The starting design is a 67-residue minibinder that lays its first helix against the target, a nucleotidyltransferase domain-containing protein. Every structure and binding outcome described here comes from computation, not from measurement.

Target sequence: MRVERVLREFVEECKKRFGENLVSVVLFGSRVKGYASEFSDYDVLIIAKDLPDIKERLDLVSSIEDKIFEKYRIKISSILLEPEEIFEPINPLLFGVLTGHKVLFGREKFNENLSKAKKWIDKMDPVYFEGGREWRIKDLI

Starting design: MKMTLRKSRKLARTLLKKYGAETFAEGIKDIYPRYNNAEAIAELIRNGTEEQLEKASDAVLEFVAAQ

The predicted pose of the binder on its target:
Amino acid sequence: MRVERVLREFVEECKKRFGENLVSVVLFGSRVKGYASEFSDYDVLIIAKDLPDIKERLDLVSSIEDKIFEKYRIKISSILLEPEEIFEPINPLLFGVLTGHKVLFGREKFNENLSKAKKWIDKMDPVYFEGGREWRIKDLI
Amino acid sequence: MKMTLRKSRKLARTLLKKYGAETFAEGIKDIYPRYNNAEAIAELIRNGTEEQLEKASDAVLEFVAAQ
């Protein structure tokens, strides 16, 4: 209950920051896959349109993360990407998300994009390690 | 570029997640050749100085831009 409320507040801060450009917010990593300790971060993928260069994005999410930490003492470790950066071309992060995730915002759009990416990924014959915590494409291992 | 250790680590982790360990390793092979796999790169991100992480991230970005 407490964490779900915190994650809902994180999503509302993302909505304030990105407005109509916010596409999806997705929880992934150890907190979804069951490997988390009480000290583990909450790994969150934020997908949004019309983002600045990757270095400039760091400040966009750090302020939201800091607000949540100061209020709740919960560490959220977010990654902010455009749709083109996560669904095309192959993105190792997408493979990590495919093995376990929870959509916090934008489920319909995320599932549409995921369906397209899954078709492409299945053609690549991926290999997953350590219960989905890491992956390799078979030909590249 | 002037970055704190926190931001430098966040950028390196983001690039590792976005491009994967093989691409990251290839991008840094001329400056940090011993960091050549996922576990070694994670160690660099965890333990590296601000300067090491900035140089690694810039090398990865330069590498991917050239592709």

Along the binder's helix 1, R6 pairs with the target's E65 and D66, and K7 with its D59. Binder K10 lies on target L58, forms a salt bridge with E65 and hydrogen-bonds to the backbone of S78. Binder L11 sits against the target's helical I54, K55 and L58, with T14 also touching I54. Further along, binder K17 meets target I79 and L93, while K18 pairs with target E85.

From helix 4, binder D58 forms a salt bridge with target K55, and L61 rests on target I54. In the binder's opening loop, M1 and M3 touch target K55 and L58, respectively. Each mutant below makes one change to the parent sequence, meaning the best design up to that point.

The K18H mutant is predicted to bind more weakly than the starting design. Lysine at this position in helix 1 lies against target E85 and pairs with its charge. Histidine is shorter and mostly neutral, so it may give up that pairing without offering a good fit in return. The mutant has no reliable pose against which to check this, and lysine stays.

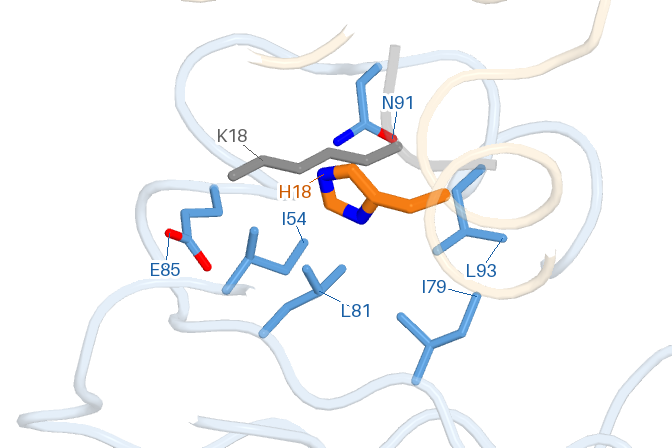
K18H beside target I79, L81, E85 and L93, with the old side chain in gray, the new one in orange and the target's residues in blue. Throughout, dashed lines are the polar contacts of just the one model drawn; the description keeps to bonds found in a majority of the models.

With A38F, the design scores about level with the parent sequence. Neither alanine nor phenylalanine at this site in helix 3 makes lasting contact with the target, so the added ring apparently finds nothing to grip. Elsewhere, binder K10 picks up target V61 and binder M1 leaves target K55, to no clear net effect. The change is not kept.

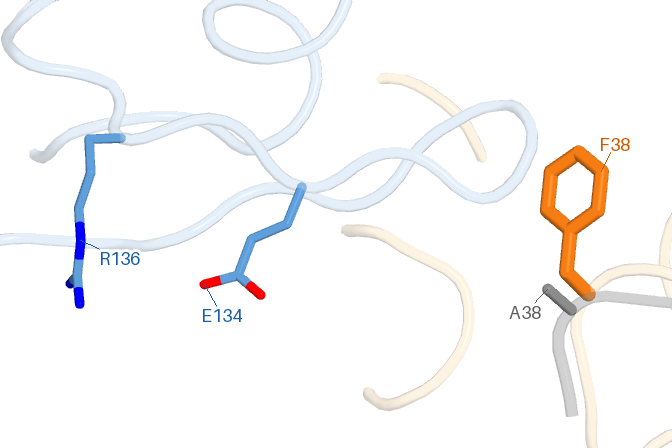
A38F shown with target E134 and R136.

D58A scores far below the parent sequence. It removes the helix 4 carboxylate that pairs with target K55, and the binder can no longer be placed with confidence. Alanine offers neither charge nor side-chain hydrogen bonding, so the result suggests that this salt bridge helps hold the binder in position.

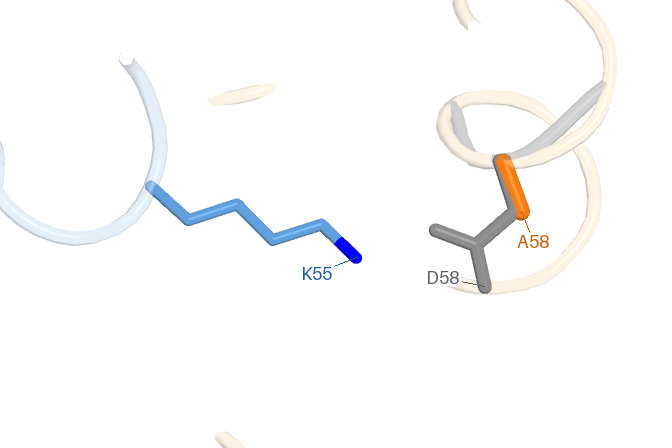
D58A laid onto the parent's pose, next to target K55.

The change L61Y is predicted to bind more weakly. The binder's leucine makes a nonpolar contact with target I54, whereas the tyrosine mutant has no trustworthy pose. A long, rigid ring with a polar tip may be a poor match for that spot, though this single substitution cannot separate size from polarity. The parent sequence keeps its leucine.

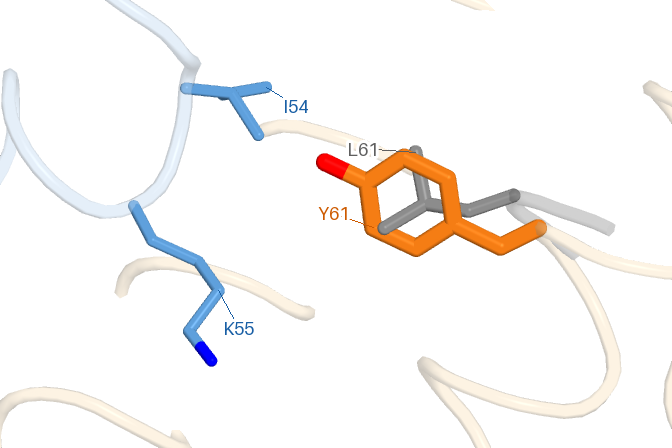
L61Y near target I54 and K55.

L11F scores below the parent sequence. Leucine in the middle of helix 1 fits against target I54, K55 and L58, and phenylalanine leaves the docking uncertain. Both side chains are hydrophobic, which points to shape: the flat aromatic ring may be too bulky to sit so close to the target's helix.

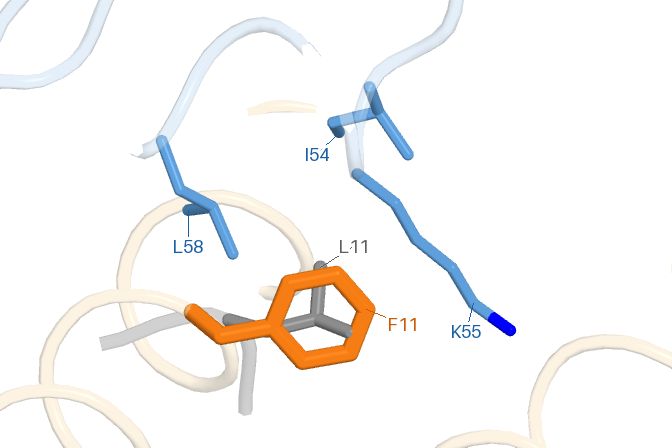
L11F overlaid on the parent's pose, with target I54, K55 and L58.

The D58N mutant is predicted to bind more weakly than the parent sequence, and its placement is unreliable. Asparagine has nearly the shape of aspartate and can still form hydrogen bonds, but it cannot make the salt bridge with target K55. Together with the larger loss for alanine, this suggests that a polar group is only a partial substitute for the negative charge.

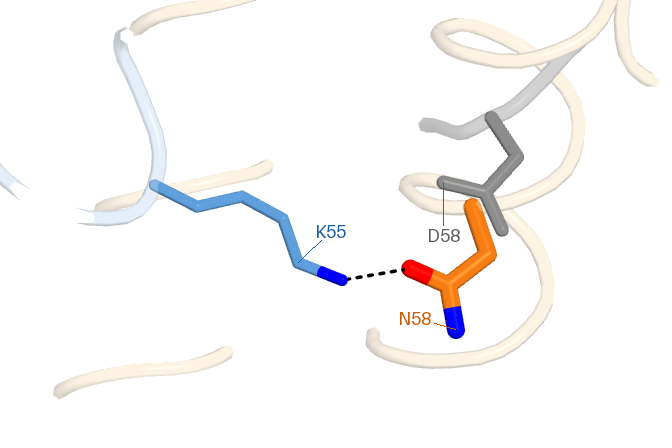
D58N opposite target K55.

K18I is predicted to bind more tightly and becomes the parent sequence. Binder position 18 gives up its salt bridge with target E85 and instead packs against I79 and L81, two hydrophobic strand residues, while its backbone hydrogen-bonds to that of target L93. Covering this nonpolar surface seems to be worth more than the ion pair, and the branched isoleucine presumably suits it better than lysine or histidine does.

The neighbors adjust too. Binder T14 now reaches target I79 and binder K17 gains a salt bridge with target D43, while binder R6 loses its pairing with E65. Some of the benefit may come from this resettling of the helix.

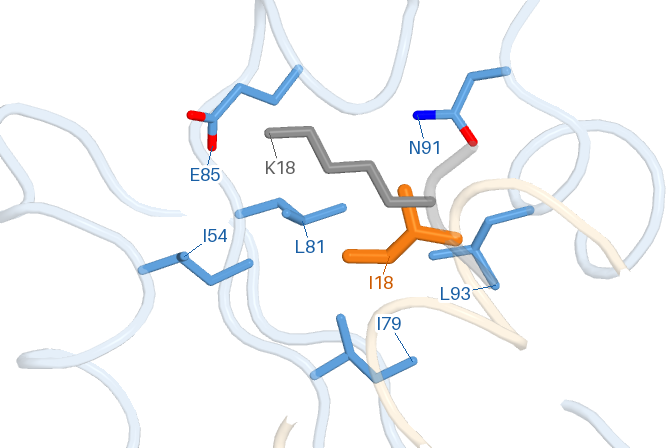
K18I among target I79, L81, E85 and L93.

On this new parent sequence, L11A scores far lower. Alanine's methyl group is too short to replace leucine's contacts with target I54, K55 and L58, and no dependable pose emerges. The likely cause is a gap at the center of the interface, which the isoleucine at binder position 18 does not make up for.

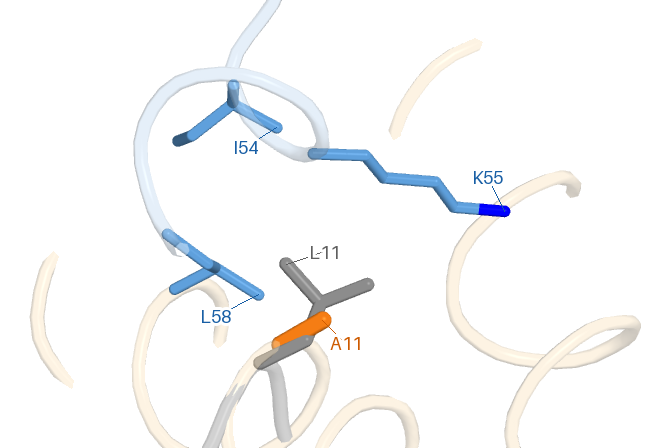
L11A facing target I54, K55 and L58.

L11I is predicted to bind more weakly than the parent sequence. The binder stays docked, and isoleucine still touches target K55 and L58, but the contact with I54 is gone. Isoleucine has the same atoms as leucine and branches closer to the backbone, so the site appears sensitive to where the bulk sits as well as to how much there is.

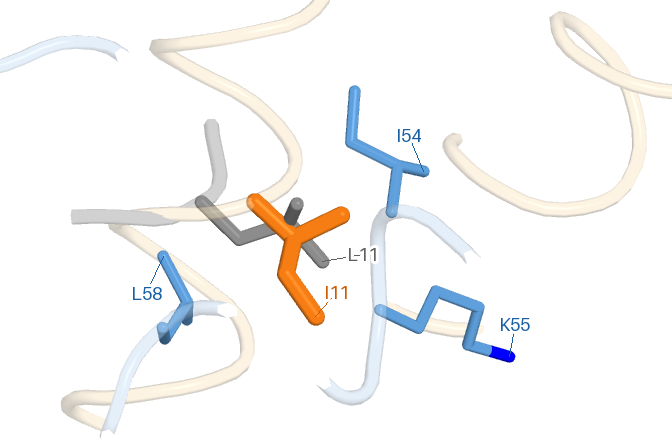
L11I against target I54, K55 and L58.

The K10N mutant scores far below the parent sequence. Lysine does two jobs here, resting its hydrocarbon stem on target L58 and pairing its charged tip with E65. The short, neutral asparagine only grazes E65 and probably lacks the reach and charge for either job.

Other contacts rearrange around it. Binder R6 regains target E65, binder R13 pairs with target D43, and the backbone hydrogen bond to target L93 passes from binder I18 to K17. These new salt bridges do not rescue the design, a reminder that ion pairs in different places are not interchangeable.

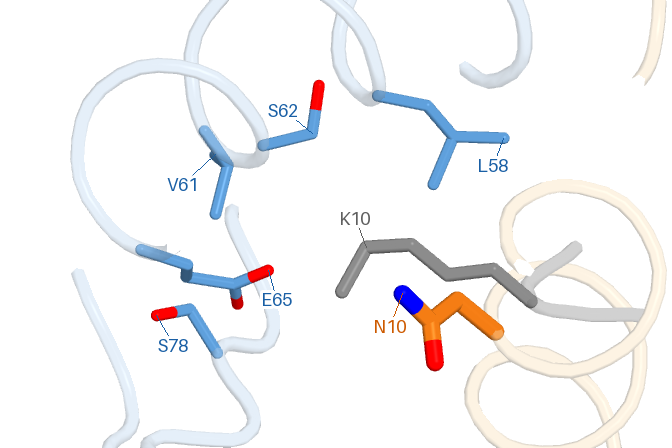
K10N with target L58, V61, E65 and S78.

For I18S, the design is predicted to bind much more weakly. Isoleucine's packing on target I79 and L81 is exchanged for a small polar side chain, and the binder's position becomes uncertain. Serine could in principle make the same backbone hydrogen bond to target L93, so the loss more likely traces to the missing hydrophobic side chain.

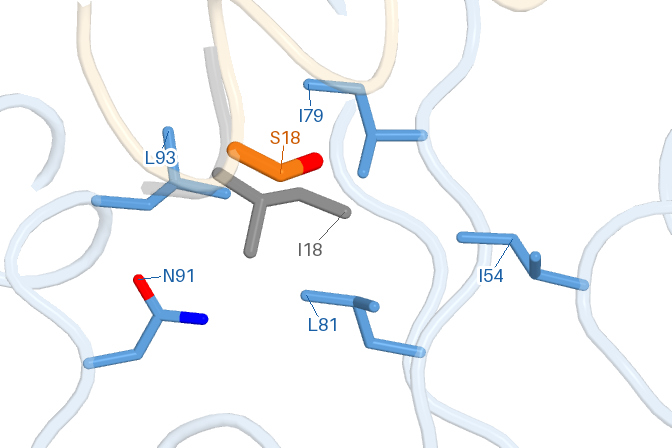
I18S near target I79, L81 and L93.

L11S scores far below the parent sequence and yields no convincing pose. Serine takes away the bulk that meets target I54, K55 and L58, and puts a hydroxyl in largely nonpolar surroundings. Across the substitutions at binder position 11, the small residues cost more than the large hydrophobic ones, and none matches leucine. Filling the space seems to matter most, with exact shape deciding the rest.

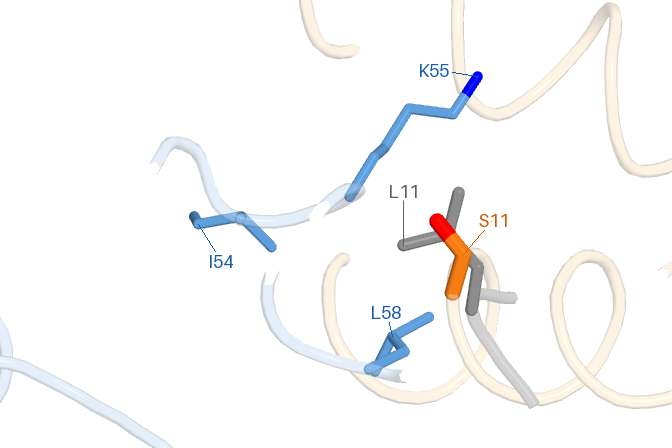
L11S beside target I54, K55 and L58.

The T14I mutant is predicted to bind more tightly, and it takes over as the parent sequence. Both threonine and isoleucine at this helix 1 position touch target I79, so the partner is unchanged. Isoleucine keeps threonine's branching but replaces the hydroxyl with an ethyl group, which plausibly gives a better nonpolar match to that strand residue. Binder K17 also makes a backbone hydrogen bond with target L93 in this mutant. L11, I14 and I18 now form a hydrophobic stripe along successive turns of the binder's helix.

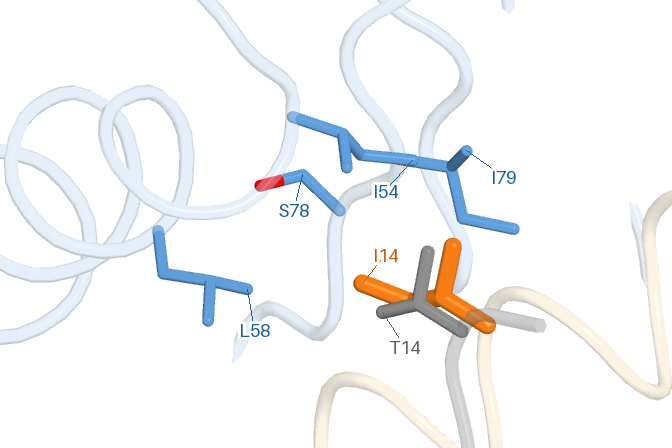
T14I with target I54, L58, S78 and I79.

I18A scores far below this parent sequence, with no well-defined pose. Alanine is nonpolar and favors helices, but it is probably too small to cover target I79 and L81 as isoleucine does. Since both alanine and serine fare so poorly, the position appears to need hydrophobic bulk, even with a second isoleucine one turn away.

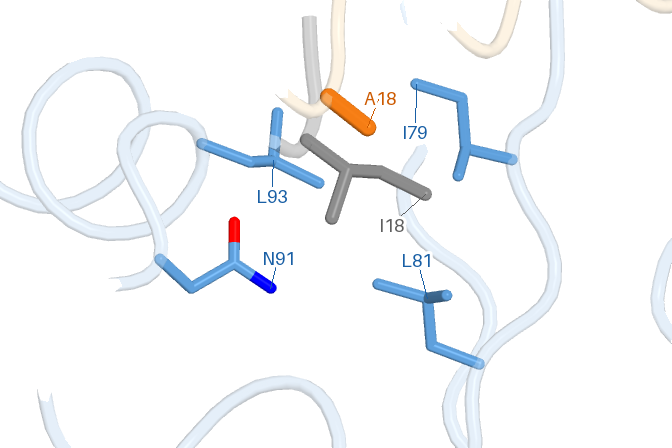
I18A near target I79, L81 and L93.

The change Y19S is predicted to bind far more weakly. In the parent sequence this helix 1 tyrosine only brushes P92 in the target, yet with serine the complex cannot be modelled with confidence. So light a contact does not explain so large a loss. The ring may support the binder's own fold or steady the end of the helix, but that is conjecture, and tyrosine is retained.

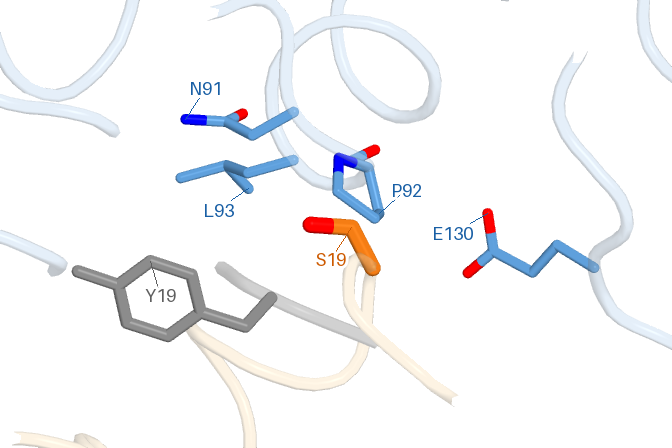
Y19S placed on the parent's pose, with target N91, P92 and L93.

K10R scores above the parent sequence and is kept. Arginine preserves the packing on target L58 and the salt bridge with E65. It also hydrogen-bonds to the backbone of target S78, a contact that lysine makes in the starting design but not in the immediate parent. Its longer side chain and broad guanidinium group may make it easier to engage the helix and the strand at once. The gain comes even though binder K17 loses its backbone hydrogen bond with target L93.

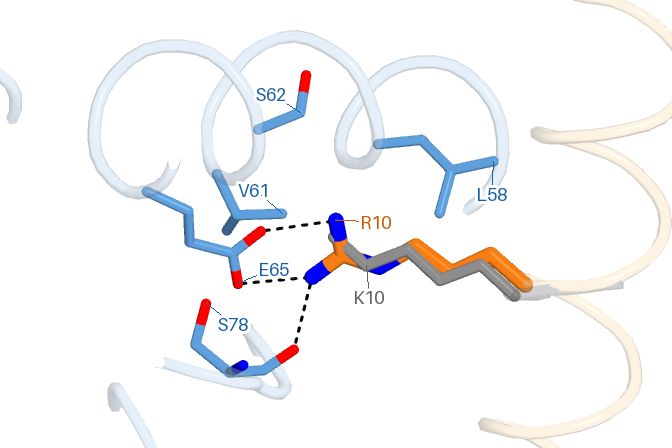
K10R among target L58, V61, E65 and S78.

The best design overall carries K10R, T14I and K18I, all on one face of helix 1. It has a confidently modelled interface and is predicted to bind far more tightly than the starting design.

Final design: MKMTLRKSRRLARILLKIYGAETFAEGIKDIYPRYNNAEAIAELIRNGTEEQLEKASDAVLEFVAAQ

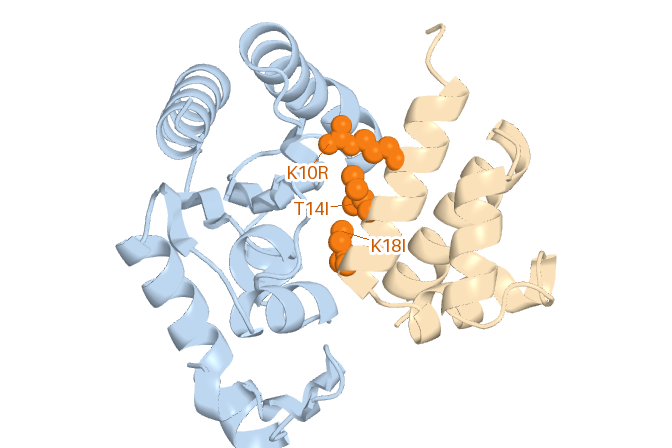
The whole final complex, with the target in pale blue, the binder in pale orange and the side chains that differ from the start as orange spheres.

For this target, the predictions favor a helix whose hydrophobic stripe runs from the target's helical I54 and K55 to its strand residues I79 and L81. On the binder, that means leucine at position 11, isoleucine at 14 against target I79, and isoleucine at 18 against both I79 and L81, with its backbone bonded to L93. Position 10 is best served by a long, positive side chain, preferably arginine, that can lie across target L58 and reach E65 and the S78 backbone. From helix 4, the predictions favor aspartate at 58 for target K55 and leucine at 61 for target I54. Binder K7 and K17 add salt bridges to target D59 and D43, though neither position is tested by a mutant.

The predictions argue against small residues at binder positions 11 and 18, histidine or lysine at 18, and neutral replacements for the charges at 10 and 58. They also disfavor the aromatic rings tried at 11 and 61, and even isoleucine in place of L11. Added bulk at position 38, which makes no lasting contact, brings no expected benefit, while Y19 is worth keeping despite how little of the target it touches.